Scientist: The target is a ribosomal-protein-alanine acetyltransferase from Hyphomicrobiales: MTFEIKNQVPEPETYLQLRKDCGLGGYELKAAELGLKNSLHAVMVFDGDDPIGMGRLVGDGGLFVQVTDIAVLPAYQGKGLGRMIMESLMSWSEVELPRSAYMSLIADVPANKLYEKFGFHETAPRSVGMARRVGTYP

The starting design is a 68-residue minibinder: MEALRLAKEPGADPEALADEFAELSPREQDEFLDALRNGDDEQRRMMYKILGYALKKNLRVKIFAARR

Computed backbone of the complex, before any changes:
């Protein structure tokens, strides 16, 4: 079984569907439209013409870069696709980002084991990750 | 394979090797990447350069998955 990986930003509706099918939570279409066109870099994985996985880098291109939207459809998991997505993003980063750029992510368990292979580590106990959504009240 | 031997040599040209890499079968691409992935730091850097050039040029990069 073979798949293809490409440097490509997903279309907003494809992006939202991939997130939904991977259980990653949703966004408004307008948020996807705005956010995707501001991607620093993105890759997609295909089975024939069918998008089955993705990965994105967001950030300012010099100081802070976040790895986000690492997703592989459940039926395609366990086949090395997540590793290839990460290798592709790191390949781009090695060439396009200056030294000292800070790359970070929020890892869903157990995906943290994949990211550790690329040098990501927990920042605890020195720091912790924190998050909120715009438009929610305390 | 000859592309893998060349990728391990000093002065290897990652852009030219990306063209050769893209002509490999999906199984051969997997073996190529696996060999560099498990090598020393210079070989891993070469893997990233070759992969990066292949993707930047929109060449064929396949992922080979064993069926079981």
């Amino acid at each position: 079984m073979t798949f293809e990986i490409k440097n490509q930003v997903p279309e907003p509706e494809t992006y939202l569907q991939l997130r939904k099918d991977c259980g990653l939570g949703g966004y408004e279409l307008k948020a996807a439209e705005l956010g995707l066109k501001n991607s620093l870099h993105a890759v997609m994985v295909f089975d024939g013409d069918d998008p089955i996985g993705m990965g994105r880098l967001v950030g300012d291109g010099g100081l802070f870069v976040q790895v986000t939207d690492i997703a592989v459809l459940p039926a395609y998991q366990g086949k090395g696709l997540g590793r290839m997505i990460m290798e592709s993003l790191m390949s781009w980063s090695e060439v396009e980002l200056p030294r000292s750029a800070y790359m970070s992510l929020i890892a869903d368990v157990p995906a943290n084991k994949l990211y550790e292979k690329f040098g990501f580590h927990e920042t605890a106990p020195r720091s912790v990750g924190m998050a909120r959504r715009v438009g929610t009240y305390p | 394979m000859e592309a893998l031997r060349l990728a391990k040599e000093p002065g290897a040209d990652p852009e030219a090797l990306a063209d050769e890499f893209a002509e490999l079968s999906p199984r051969e691409q997997d073996e190529f990447l696996d060999a560099l992935r498990n090598g020393d730091d210079e070989q891993r850097r070469m893997m990233y350069k070759i992969l990066g050039y292949a993707l930047k040029k929109n060449l064929r990069v396949k992922i080979f998955a064993a069926r079981r």

Where do they meet?

Colleague: The structures and binding effects here are all inferred by computation, not observed. The binder's strand pairs with the target's N-terminal strand through backbone hydrogen bonds to Met1, Phe3 and Ile5. Alongside, the binder's third and fourth helices lie against the target helix bearing Met84, Glu87 and Ser91.

Scientist: Binder Ile63, in the strand, nestles among target Phe3, Ile5, Val45, Leu81 and Met84. Does Ile63 to Phe impair binding?

Colleague: Yes, predicted binding is badly impaired. No reliable pose emerges, suggesting that the ring is too bulky for this hydrophobic pocket.

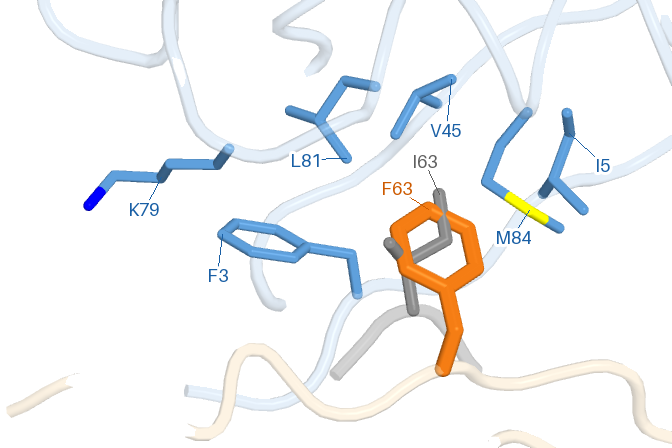
Ile63 to Phe, with the old side chain gray, the new one orange, and target residues including Phe3, Leu81 and Met84 blue. Throughout, dashed lines are the polar contacts of just the one model drawn; the discussion ignores those that don't recur across predictions.

Scientist: Next door, binder Lys62 forms a salt bridge with target Glu4. Is Lys62 to Val an upgrade or a downgrade?

Colleague: A predicted upgrade, making it the incumbent, the design that subsequent variants build on. Valine only grazes target Thr2, Phe3 and Glu4, while binder Arg60 takes over the salt bridge. Valine's preference for strands may steady the pairing.

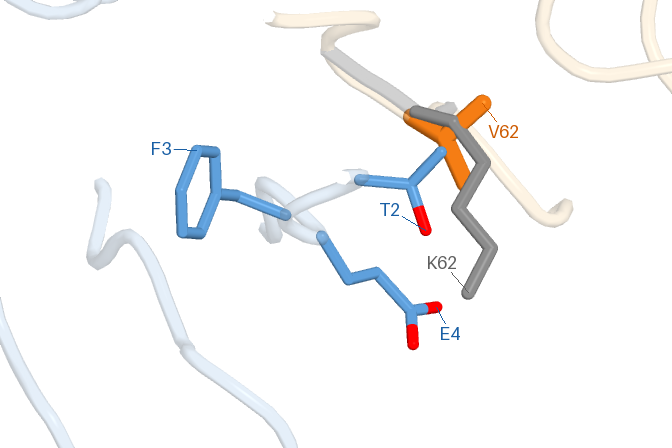
Lys62 to Val, beside target Thr2, Phe3 and Glu4.

Scientist: Glu23, in the binder's second helix, makes no lasting target contact. Would you expect Glu23 to Ala to loosen the hold?

Colleague: No, the modelled hold is about the same, and the incumbent stays. Alanine doesn't engage the target either, which probably explains it.

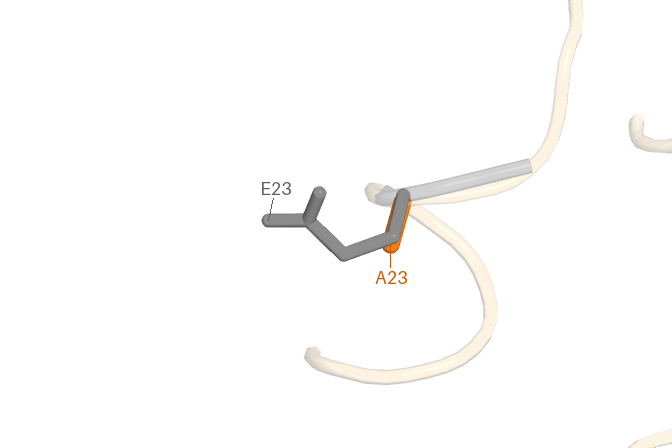
Glu23 to Ala, with no target residue near enough to show.

Scientist: Binder Arg67, in the tail, also lacks a steady partner. Rate Arg67 to Met as positive, negative or null for affinity.

Colleague: Null, by prediction, so it isn't kept. Methionine finds no partner either. Binder Leu51 loses touch with target Ser91 and the Arg60 salt bridge disappears, apparently at little cost.

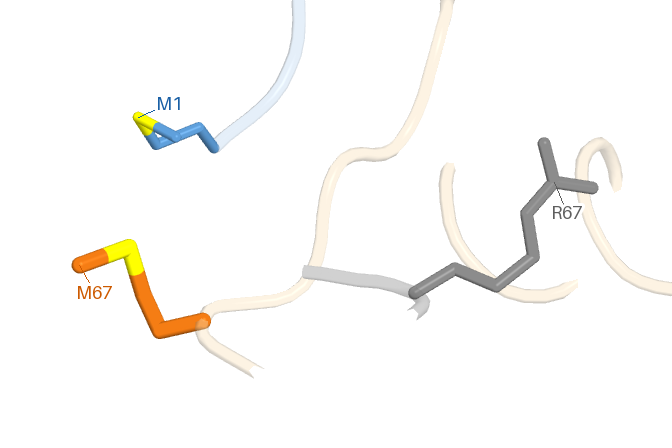
Arg67 to Met near target Met1, with the old binder overlaid on the new pose.

Scientist: Leu55, in the binder's fourth helix, rests against target Ile5 and Ser88 and has a backbone hydrogen bond with Asn7. Does Leu55 to Glu impair binding?

Colleague: Yes, severely in the prediction, with no trustworthy pose. Burying a charge beside hydrophobic Ile5 is probably costly.

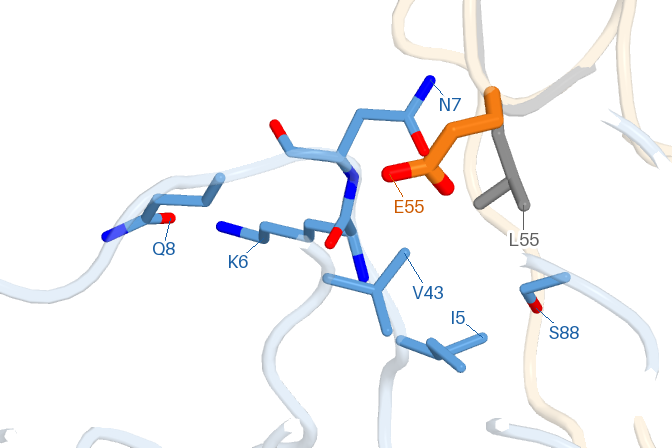
Leu55 to Glu, overlaid on the earlier pose, near target Ile5, Asn7 and Ser88.

Scientist: At that same contact, is Leu55 to Gln an upgrade or a downgrade?

Colleague: A large predicted downgrade, again without a dependable pose. Glutamine is neutral, so charge cannot be the whole explanation; the spot seems to need leucine's nonpolar surface.

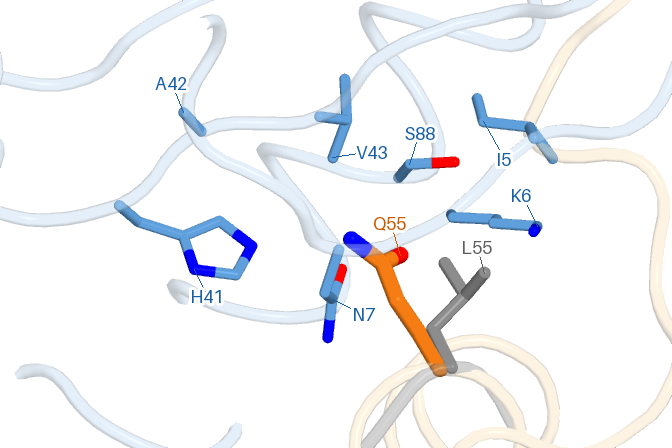
Leu55 to Gln, overlaid on the earlier pose, near target Ile5, Val43 and Ser88.

Scientist: Binder Arg60 reaches from a loop to pair with target Glu4. Would you expect Arg60 to Tyr to loosen the hold?

Colleague: Yes, the computed hold loosens greatly. Tyrosine makes no lasting contact, and the binder shifts, gaining contacts with target Glu94 and Val95 while its Pro26, Leu33 and Leu51 leave target Thr2, Met84 and Glu87, respectively. The Arg67 variant lost the same salt bridge harmlessly, so the shift may matter more.

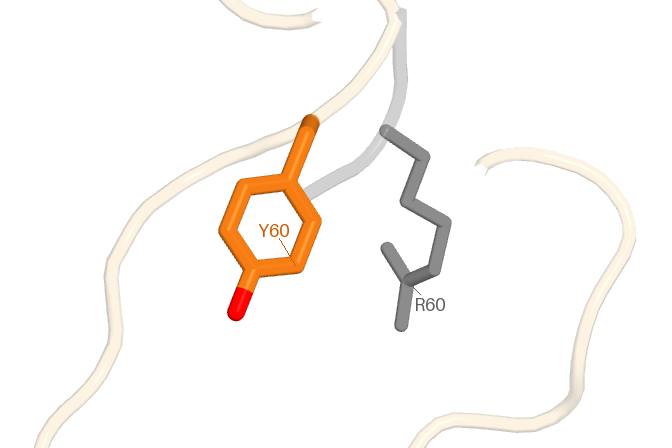
Arg60 to Tyr, with the old binder overlaid on the new pose and no target residue near enough to show.

Scientist: Binder Val61, in the strand, meets target Ile5 through both backbone hydrogen bonding and packing. How do you rate Val61 to Met for affinity?

Colleague: Strongly negative, the prediction says. The binder can't be placed with confidence; a long, flexible side chain may suit this pairing less than compact, branched valine.

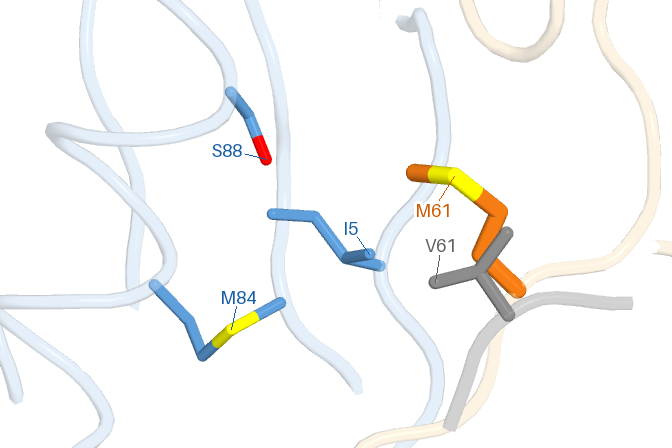
Val61 to Met, near target Ile5, Met84 and Ser88.

Scientist: Further along the strand, binder Phe64 leans on target Thr2. Does Phe64 to Ile impair binding?

Colleague: Yes, predicted binding is impaired. Isoleucine merely brushes target Met1, Thr2 and Lys79. Binder Val62 gains contact with Thr2, but Pro26 loses it, and the Arg60 bridge goes. Isoleucine favors strands, so the ring's broad surface is probably what is missed.

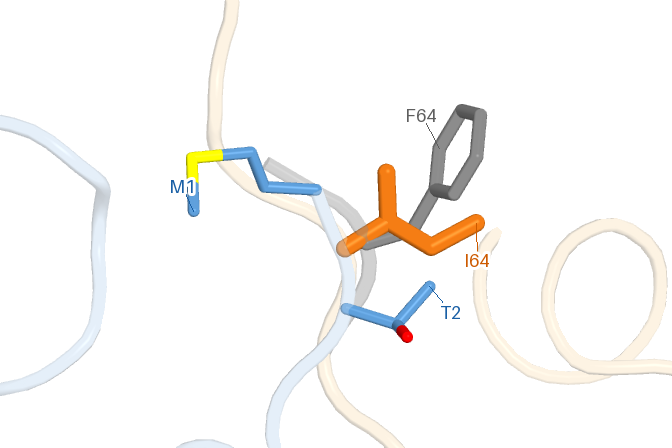
Phe64 to Ile, beside target Met1 and Thr2.

Scientist: Gly52, in the binder's fourth helix, hardly reaches target Ser91. Is Gly52 to Ala an upgrade or a downgrade?

Colleague: An upgrade as computed, and it joins Val62 in the incumbent. Alanine sits against target Ser91 and Val95, and binder Tyr48 now reaches target Glu94, though the Arg60 bridge is lost. The methyl group plausibly fills a small gap while stabilizing the helix.

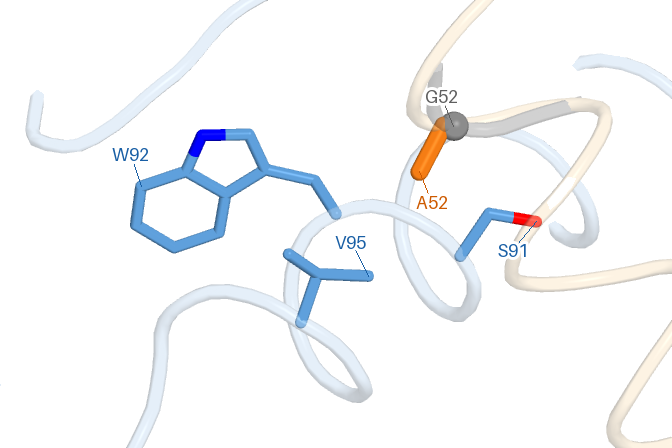
Gly52 to Ala, facing target Ser91, Trp92 and Val95.

Scientist: Binder Ala66, just past the strand, has no regular contact. Would you expect Ala66 to Ser to loosen the hold?

Colleague: No, the expected hold is essentially unchanged, and alanine stays. The added hydroxyl finds no steady target partner, so it presumably has little to offer.

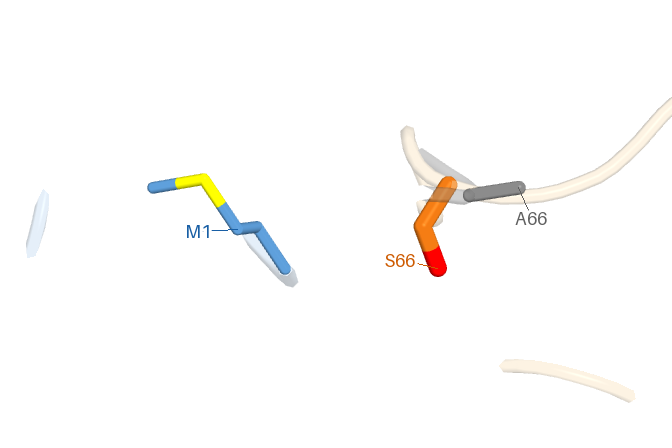
Ala66 to Ser, near target Met1.

Scientist: In this incumbent, binder Ile63 touches target Phe3, Val45, Leu81 and Met84. Does Ile63 to Phe impair binding here?

Colleague: Yes, predicted binding again suffers greatly, though now there is a pose to inspect. Phenylalanine keeps the backbone bond to Phe3 and most of the packing, but trades Val45 for target Lys79 and Gly80. Binder Leu55 also loses target Lys6. The ring seems to fit the pocket poorly, and new contacts from binder Leu51 and Val62 don't compensate.

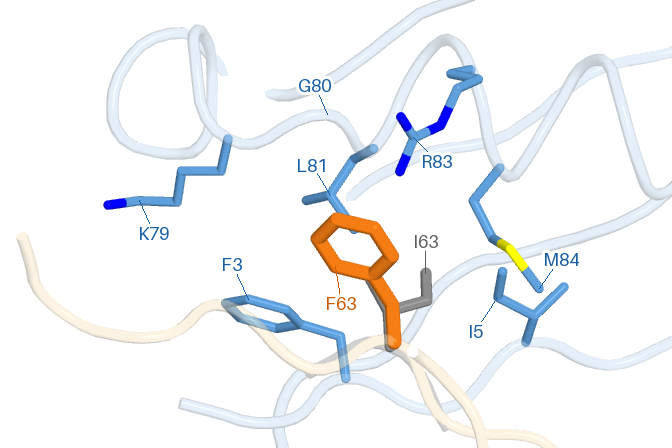
Ile63 to Phe, among target Phe3, Lys79, Gly80, Leu81 and Met84.

Scientist: Leu33, in the binder's third helix, presses on target Met84. Is Leu33 to Ala an upgrade or a downgrade?

Colleague: A steep downgrade in the model. Alanine loses that contact, and binder Arg37 stops packing against target Arg83. The short side chain probably leaves a hydrophobic patch uncovered.

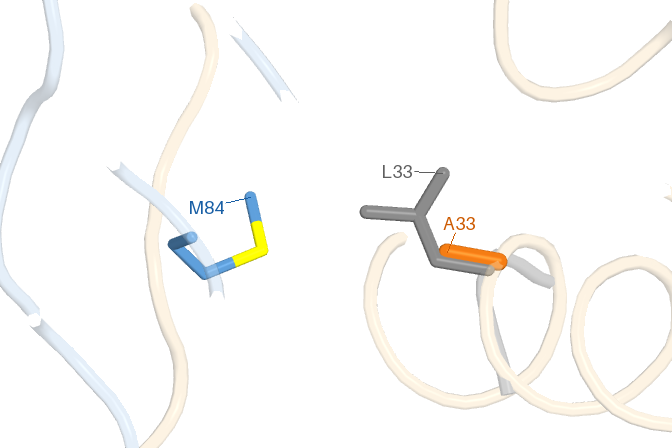
Leu33 to Ala, opposite target Met84.

Scientist: Binder Leu55 now lies against target Ile5, Lys6 and Ser88. Would you expect Leu55 to Trp to loosen the hold?

Colleague: Yes, it is predicted to loosen sharply, with no convincing pose. Together with the glutamate and glutamine substitutions, this suggests the position needs both nonpolar character and roughly leucine's size.

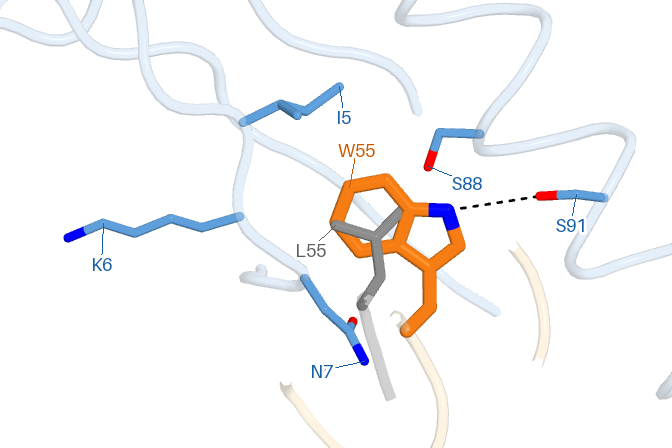
Leu55 to Trp, near target Ile5, Lys6, Ser88 and Ser91.

Scientist: Met47, in the binder's fourth helix, lies along target Glu87. Is Met47 to Ile positive, negative or null for affinity?

Colleague: Negative, as modelled. Isoleucine makes no steady contact, probably because it lacks methionine's reach and flexibility.

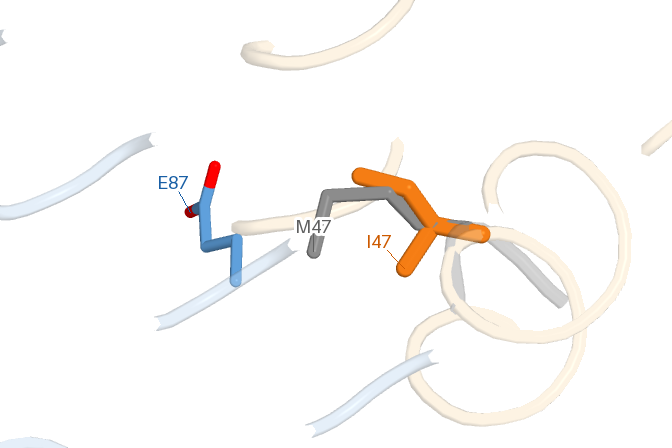
Met47 to Ile, opposite target Glu87.

Scientist: In the same helix, binder Lys56 forms a salt bridge with target Glu96. Does Lys56 to His impair binding?

Colleague: Yes, computed binding is much weaker. Histidine only skims target Asn7, binder Tyr48 trades target Glu94 for Phe118, and binder Leu55 loses target Lys6. Shorter and mostly uncharged, histidine likely cannot replace the ion pair.

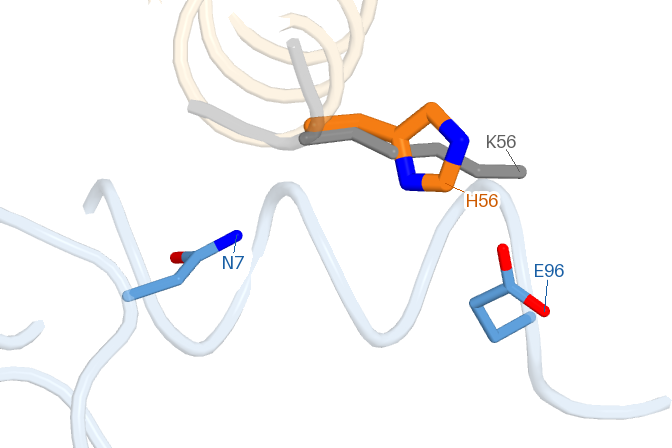
Lys56 to His, near target Asn7 and Glu96.

Scientist: Which design comes out best?

Colleague: The one carrying Lys62 to Val and Gly52 to Ala. Its interface is confidently modelled, and its predicted binding is far better than the start's: MEALRLAKEPGADPEALADEFAELSPREQDEFLDALRNGDDEQRRMMYKILAYALKKNLRVVIFAARR

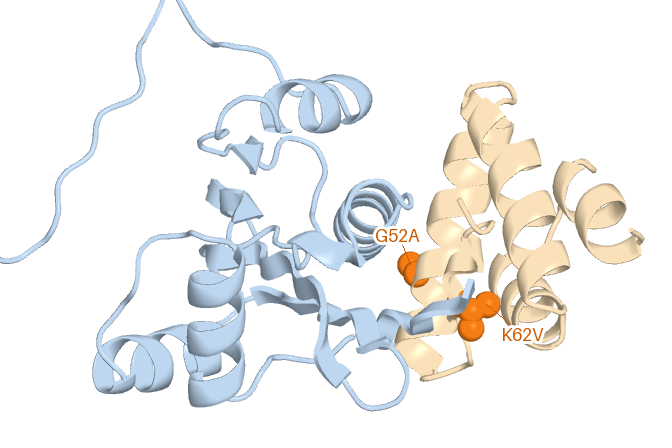
The final complex, with the target pale blue, the binder pale orange and the substituted side chains as orange spheres.

Scientist: So what does this target want from a binder?

Colleague: The predictions favor a paired strand flanked by closely fitted hydrophobic side chains. Binder Val61, Ile63 and Ala65 supply the backbone pairing, with compact, branched side chains preferred at 61 through 63 and phenylalanine over isoleucine at 64. From the binder's helices, Leu33 covers target Met84, Leu55 fits against target Ile5 and Ser88, and Ala52 meets target Ser91 and Val95.

Long side chains are favored at binder Met47, beside target Glu87, and at Lys56, whose charge complements target Glu96. Binder Arg37, Tyr48 and Leu51 also line the interface, though no variant tests them.

The predictions argue against extra bulk at binder positions 55, 61 and 63, polar residues at 55, shortening 33, 47 or 56, and tyrosine at 60. The substitutions at 23, 66 and 67, which lack steady target contact, make little predicted difference.